Designing a nanobody against a bacterial cold-shock protein

The surface this nanobody covers is a sheet of exposed aromatic side chains, bordered by a short helix and by loops that carry lysine and arginine. It belongs to our target, a bacterial cold-shock protein.

The target sequence is: MSKEQGVVKWFNDAKGFGFIQRETGEDVFVHFRAIQGEGYRSLKEGQAVEFVVTTGDKGLQAEEVTKL

The starting nanobody is: QVQLVESGGGLVQPGGSLRLSCVASGFTFSTYDIVTYGWFRQAPGKEREGLSRITADDDGVTSYSDSVKGRFTISRDNAKNTVYLQMNSLKPEDTAVYYCARIRIRYGEPESYDYWGQGTQVTVSS

Residues are numbered sequentially along each chain, not by an antibody scheme. All structures and binding effects here are model predictions, and experiments might show something different. Each design is built on, and compared with, the best one so far, called the parent. Substitutions are always in the binder, whose three variable loops are CDR1, CDR2 and CDR3.

What happens with Tyr107Pro, which replaces a CDR3 tyrosine lying against the target's Phe29 and Gln61? Computed binding goes up, and this design becomes the parent. Proline keeps both neighbours and adds target Lys58, although binder Tyr32 leaves that lysine and binder Pro110 leaves target Phe19. Because proline's ring restricts the backbone, it may hold the loop in a shape that suits this surface.

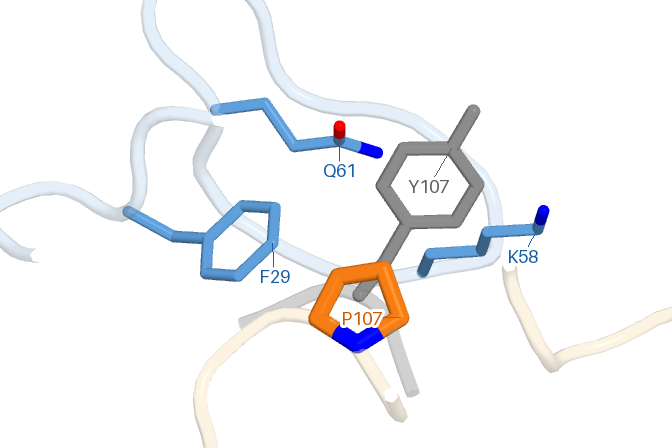
Tyr107Pro beside target Phe29, Lys58 and Gln61, with the old side chain gray, the new one orange and target residues blue. These views use one predicted model apiece and draw its polar contacts as dashes; the text follows the consensus of the predictions, so the two can differ.

How about Thr36Asp with Pro110Gly, where the CDR1 threonine touches target Phe32 and the CDR3 proline rests on target Trp10? The design ranks about the same, so the parent stays. Asp36 keeps the Phe32 contact and hydrogen-bonds to target His31, while Gly110 only grazes the target's Trp10, Phe17 and Phe19. A polar gain may be cancelling a loss of packing, or both substitutions may matter little.

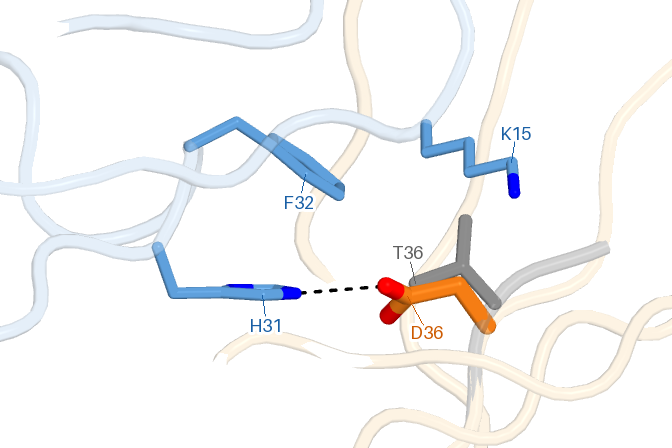
Thr36Asp with target Lys15, His31 and Phe32.

In CDR3, Ser112 hydrogen-bonds to target Lys15 and touches target Phe17, while Asp114 forms a salt bridge with the same lysine. What do Ser112Arg and Asp114Asn do together? The modelled interaction gets much weaker, and no reliable pose emerges. Removing a negative charge and adding a positive one beside a lysine is a plausible cause, though the two effects cannot be separated.

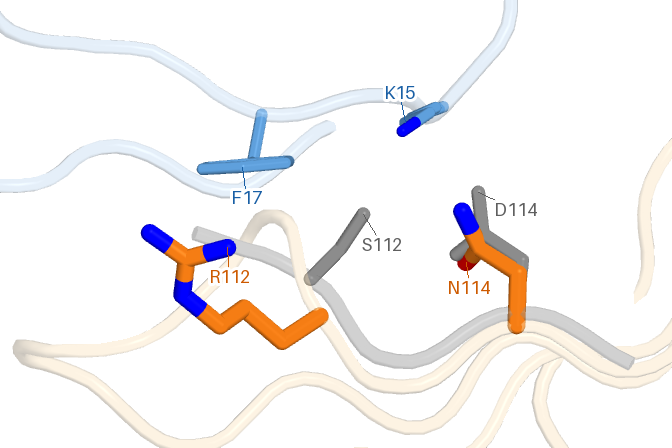
Ser112Arg and Asp114Asn laid onto the parent's pose, near target Lys15 and Phe17.

Arg53 in CDR2 starts out hydrogen-bonding to the target backbone at Asp13 and Arg41 and lying against target Phe32. What would you expect from Arg53Glu? It ranks far worse, and the binder cannot be placed with confidence. Arginine can donate hydrogen bonds to backbone carbonyls, a job that the shorter, negatively charged glutamate presumably cannot take over.

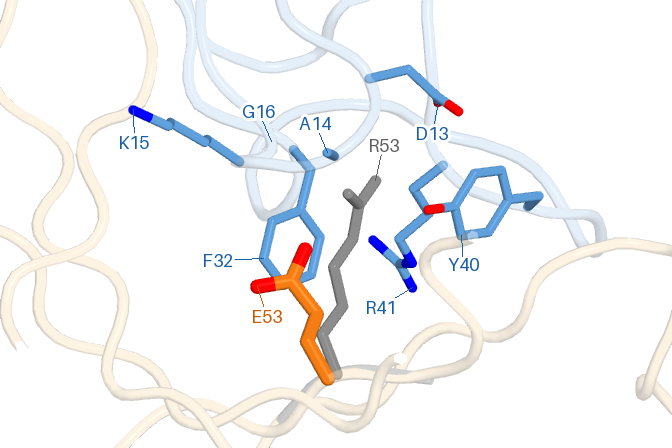
Arg53Glu laid onto the parent's pose, among target residues including Asp13, Phe32, Tyr40 and Arg41.

The parent's Pro107 sits against the target's Phe29, Lys58 and Gln61. How does Pro107Trp compare? It underperforms in silico. Tryptophan keeps all those neighbours and even reaches target Gly59, so the contacts alone do not explain the drop. Losing proline's hold on the backbone may cost more than the larger ring returns.

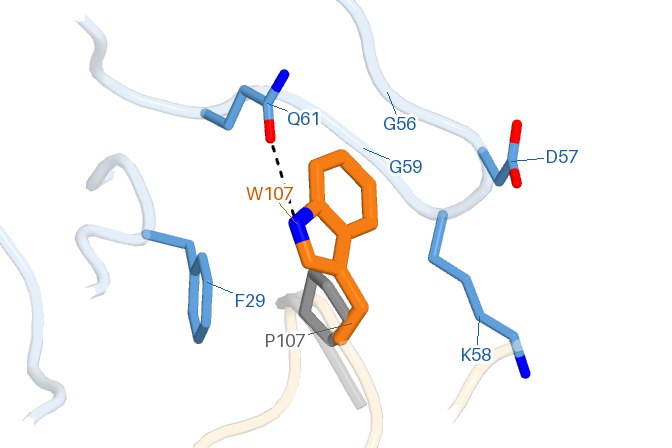
Pro107Trp with nearby target residues, including Phe29, Lys58, Gly59 and Gln61.

What if Asp33Leu joins Thr36Asp and Pro110Gly? In the parent, Asp33 of CDR1 just brushes target Lys58, Thr36 touches target Phe32, and Pro110 meets target Trp10. The combination outperforms the parent in silico, and all three substitutions are carried forward. Leu33 still only brushes the lysine, Asp36 again bonds to target His31, and Gly110 makes little contact. Elsewhere, binder Ile34 gains target Lys58, and binder Arg53 gains target Lys15 and the backbone of Ala14. Since the other two substitutions were neutral as a pair, Asp33Leu appears to make the difference in their company, perhaps by changing how CDR1 settles.

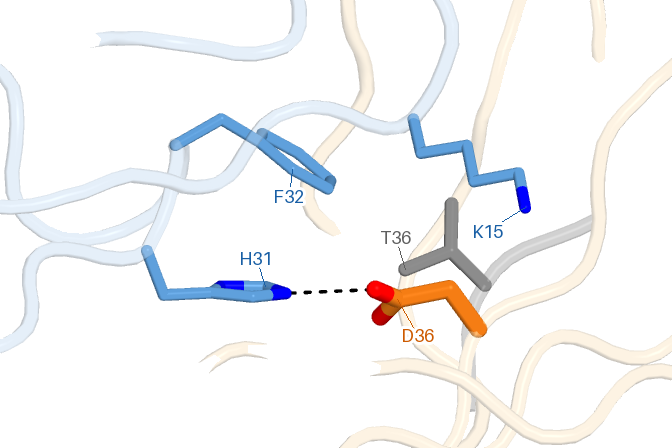
Thr36Asp in this design, beside target Lys15, His31 and Phe32.

Binder Ile34 lies against the target's Phe29, His31 and Lys58, and binder Thr55 against its Phe32. Where do Ile34Leu and Thr55Ala take us? Computed binding goes down sharply, with no trustworthy pose to inspect. Leucine branches at a different carbon from isoleucine, and alanine is smaller than threonine, so either could spoil a close fit against the rings.

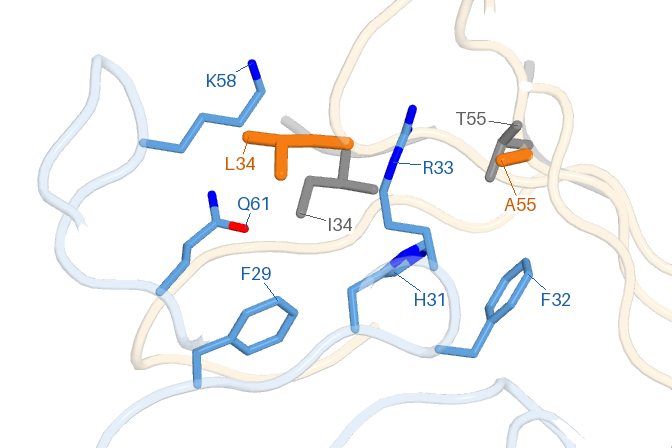
Ile34Leu and Thr55Ala laid onto the parent's pose, with target residues including Phe29, His31, Phe32 and Lys58.

And Thr55Leu with Asp114Gln, changing that same neighbour of target Phe32 along with the salt-bridge partner of target Lys15? This pair is predicted to diminish binding greatly. Leu55 meets target Arg33 instead, and Gln114 touches the lysine without pairing charges. Binder Arg53 also loses its hold on the target's Ala14, Lys15 and Gly16. The missing salt bridge and a disturbed CDR2 could both contribute.

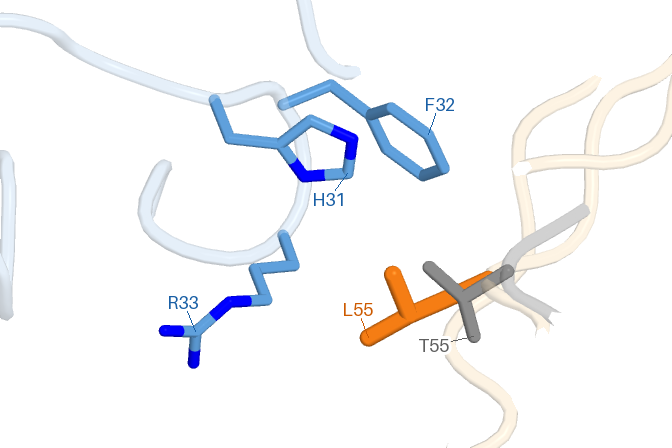
Thr55Leu beside target His31, Phe32 and Arg33.

Thr31 in CDR1 hydrogen-bonds through its backbone to target Lys58, and Glu109 in CDR3 scarcely reaches target Phe19. What follows from Thr31Lys and Glu109Thr? The modelled interaction gets stronger, and both pass into the new parent. Lys31 keeps the backbone bond and Thr109 remains at the fringe, so the contacts offer no explanation, and neither substitution can be credited alone.

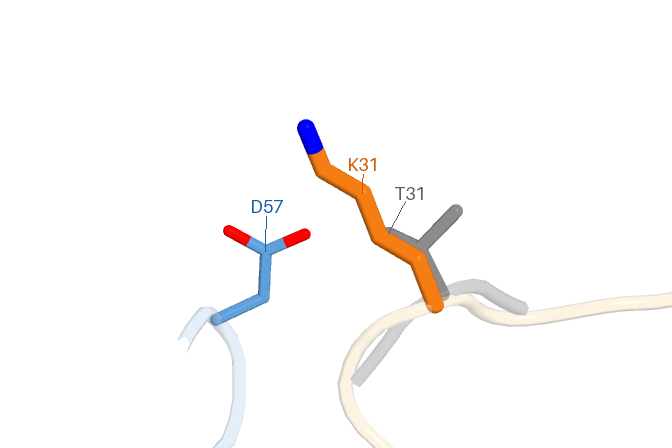
Thr31Lys near target Asp57.

Suppose three starting residues return, through Lys31Thr, Leu33Asp and Pro107Tyr. The parent's Lys31 bonds to target Lys58, its Leu33 skims that lysine, and its Pro107 touches both the lysine and target Phe29. How does the design rank? Far worse. Thr31 keeps the backbone bond, Asp33 has no lasting contact, and Tyr107 adds a hydrogen bond to target Gln61. Meanwhile binder Ile34 loses target Lys58 and binder Arg53 loses target Ala14 and Lys15, which suggests a poorer fit across the wider interface.

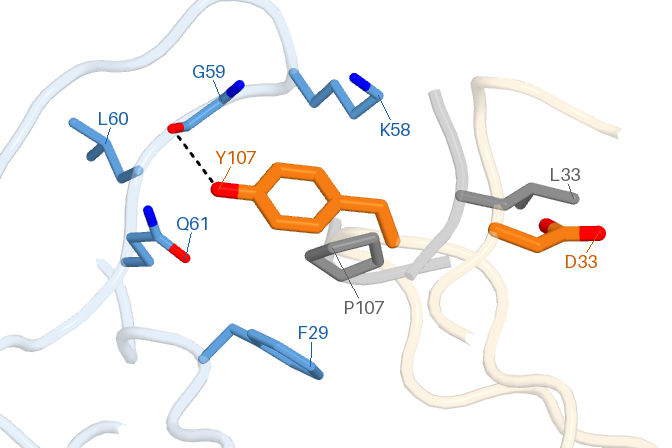
Pro107Tyr and Leu33Asp with target Phe29, Lys58, Gly59, Leu60 and Gln61.

What about Lys31Gln, Arg53Asp and Ile105His? Lys31 has its backbone bond to target Lys58, Arg53 now bonds to the target backbone at Asp13, Ala14 and Arg41, and Ile105 in CDR3 covers the target's Phe17 and Phe29. The design underperforms heavily in silico and yields no dependable pose. A short acid at position 53 is a likely culprit, but a polar histidine on the aromatic patch may also hurt.

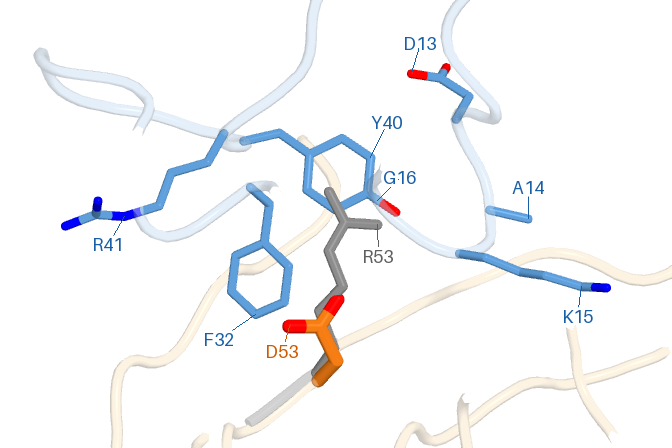
Arg53Asp laid onto the parent's pose, with target residues including Asp13, Ala14, Phe32 and Arg41.

In CDR2, Ile54 makes faint contact with target Phe32, while Val61 nestles among the target's Phe32, Arg33 and Arg41. Binder Pro107 rests on target Phe29 and Lys58. What comes of Ile54Tyr, Val61Glu and Pro107Thr? Computed binding falls steeply, and the binder's position becomes uncertain. Glutamate might seem suited to the nearby arginines, but it replaces a compact nonpolar contact. The bulky tyrosine or the loss of proline could equally be responsible.

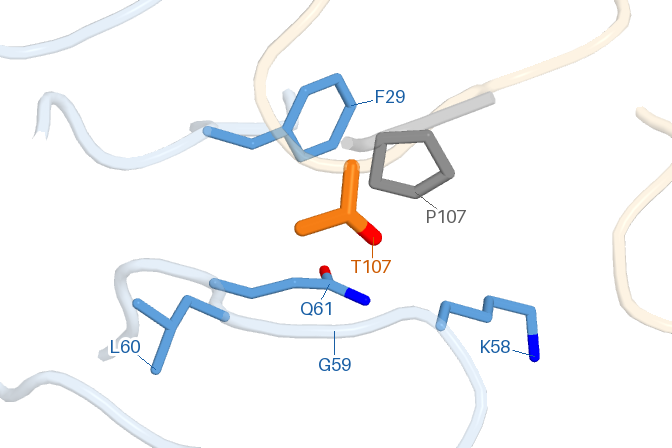
Pro107Thr laid onto the parent's pose, near target residues including Phe29, Lys58 and Gln61.

How do Arg53Gly and Asp57Pro fare, given that the arginine bonds to the target backbone and the binder's Asp57 forms a salt bridge with target Arg33? They make the modelled interaction far weaker. Neither new residue keeps a steady contact, and the binder shifts on the target. CDR2 probably loses its anchoring, and glycine and proline may also reshape the loop.

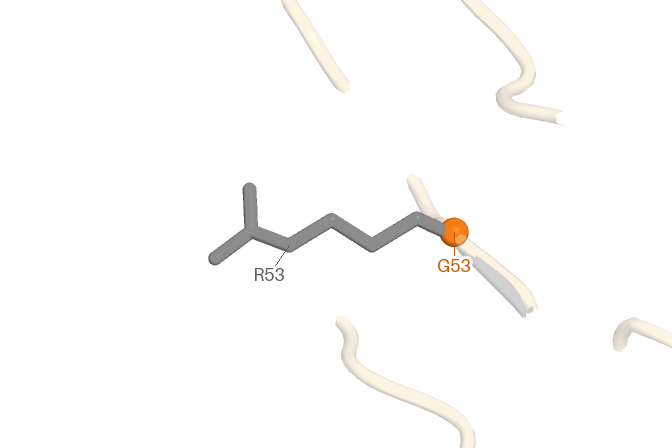
Arg53Gly with the parent laid onto the new pose, where no target residue is close enough to be drawn.

Now take Phe29Tyr, Ile34Leu and Pro107Arg. The binder's own Phe29 has no regular partner on the target, whereas Ile34 and Pro107 share target Phe29 and Lys58, with Ile34 also on target His31. Which way does this go? It ranks far below the parent. Tyr29 stays out of contact, Leu34 loses the lysine, and Arg107 hydrogen-bonds to target Gln61 and the backbone of target Lys58. Those bonds apparently fail to offset the changed shape at position 34, the loss of proline, or both.

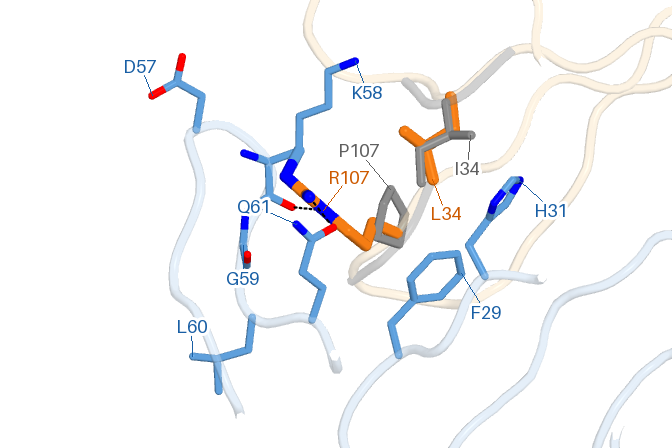
Pro107Arg and Ile34Leu among target residues including Phe29, His31, Lys58 and Gln61.

What does Pro107Tyr do by itself, replacing the proline that lies on target Phe29 and Lys58? It is predicted to diminish binding severely. Tyrosine hydrogen-bonds to target Gln61 and touches target Gly56 and Lys58, but leaves Phe29. The binder's Lys31 and Ile34 both lose target Lys58, and its Arg53 loses target Ala14, although backbone bonds appear at target Tyr40 and Arg41. Position 107 thus seems to influence how the whole binder sits.

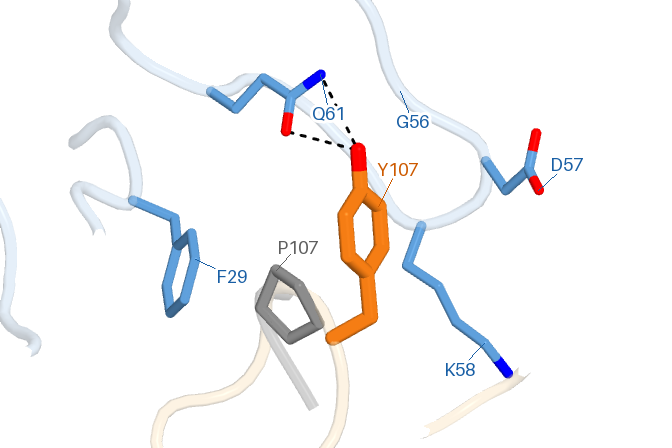
Pro107Tyr with target Phe29, Gly56, Asp57, Lys58 and Gln61.

Asp59 in CDR2 forms a salt bridge with target Arg33. What is the effect of Asp59Pro? Computed binding is essentially unchanged, and the parent is kept. Proline makes no stable contact, and binder Asp57 loses its bridge to Arg33 as well. These charge pairs may be worth little, as often happens where water competes for the partners.

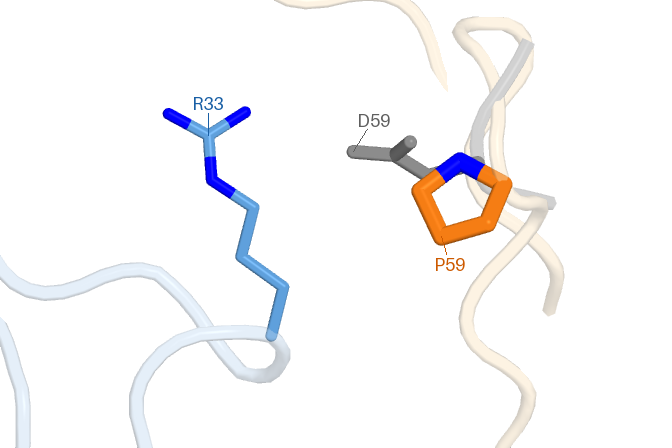
Asp59Pro beside target Arg33.

How does Arg53Glu behave in the present parent, where the arginine bonds to the backbone of target Asp13, Ala14 and Arg41 and lies along target Lys15, Gly16 and Phe32? Once again it ranks far worse, with no convincing pose. The same result in two parents suggests a lasting need for arginine's reach and hydrogen-bond donors.

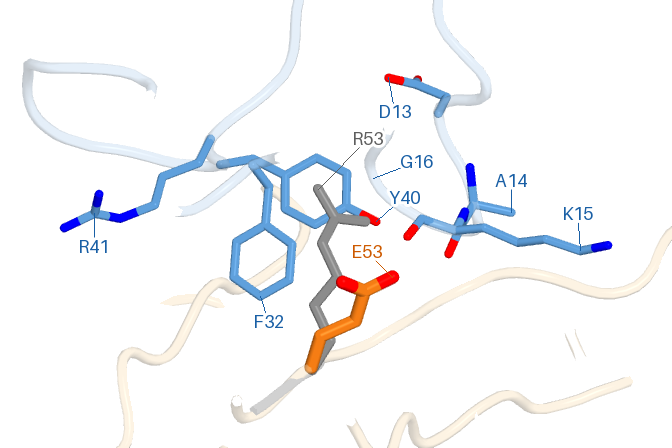
Arg53Glu laid onto the present parent's pose, near target residues including Asp13, Ala14, Lys15 and Arg41.

Binder Leu33 skims target Lys58, Arg53 holds the target backbone, and Ser112 bonds to target Lys15 beside Phe17. What would you predict for Leu33Trp, Arg53Tyr and Ser112Pro? The modelled interaction weakens greatly. Trp33 remains peripheral. Tyr53 bonds to the backbone of target Asp13 and Ala14 but not Arg41, and Pro112 keeps serine's neighbours without its hydrogen bond. Either missing bond could matter.

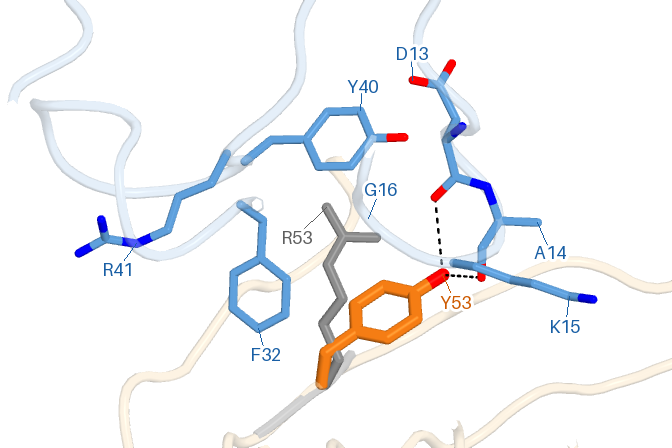
Arg53Tyr among target residues including Asp13, Ala14, Phe32 and Arg41.

What of Asp36His, Arg53Glu and Val61Tyr? Asp36 bonds to target His31, Arg53 to the target backbone, and Val61 touches target Phe32, Arg33 and Arg41. In silico the design underperforms by a wide margin, and its pose cannot be established. Arg53Glu alone already does this, so we learn little about the other two substitutions.

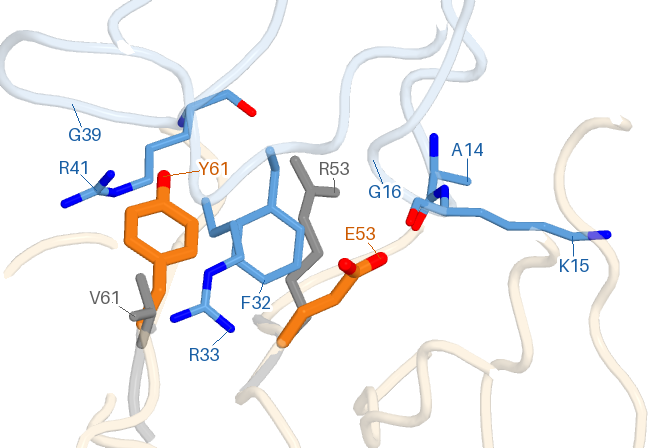
Arg53Glu and Val61Tyr laid onto the parent's pose, with target residues including Ala14, Phe32, Arg33 and Arg41.

Which design, then, is best overall? It is the one carrying Thr31Lys, Asp33Leu, Thr36Asp, Tyr107Pro, Glu109Thr and Pro110Gly. It ranks far better than the starting nanobody, and its interface is predicted with confidence.

Its sequence is: QVQLVESGGGLVQPGGSLRLSCVASGFTFSKYLIVDYGWFRQAPGKEREGLSRITADDDGVTSYSDSVKGRFTISRDNAKNTVYLQMNSLKPEDTAVYYCARIRIRPGTGESYDYWGQGTQVTVSS

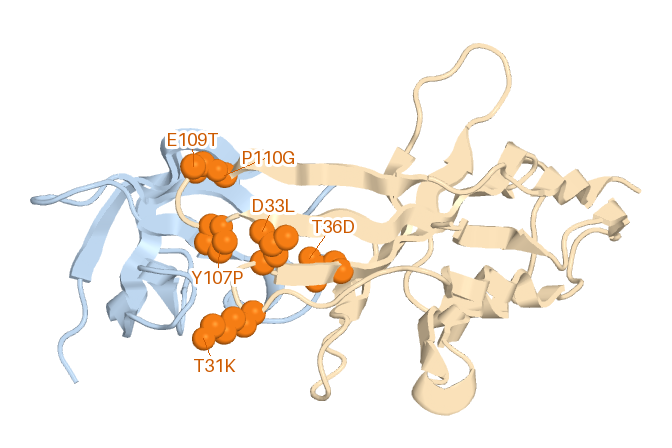
The whole final complex, with the target pale blue, the binder pale orange and the side chains that differ from the start as orange spheres.

So what does this target want from a binder? The predictions most clearly favor arginine at binder position 53, reaching the backbone of the target's loops, and proline at 107, against target Phe29 and Lys58. They also favor designs that keep compact, branched side chains on the target's aromatic rings: Ile34 on Phe29 and His31, Ile105 on Phe17 and Phe29, and Thr55 and Val61 on Phe32. Target Lys15 seems best served by a small hydrogen-bonding residue at binder position 112 and an acid at 114. These packing and lysine preferences are less certain, since they come from combined substitutions.

At the binder's margins, the predictions favor Leu33 alongside Asp36 and Gly110, and Lys31 together with Thr109, while the salt bridges to target Arg33 appear dispensable. They argue against an acid at 53, against added positive charge facing target Lys15, and against trading the proline at 107 for a large side chain, even one that makes additional contacts.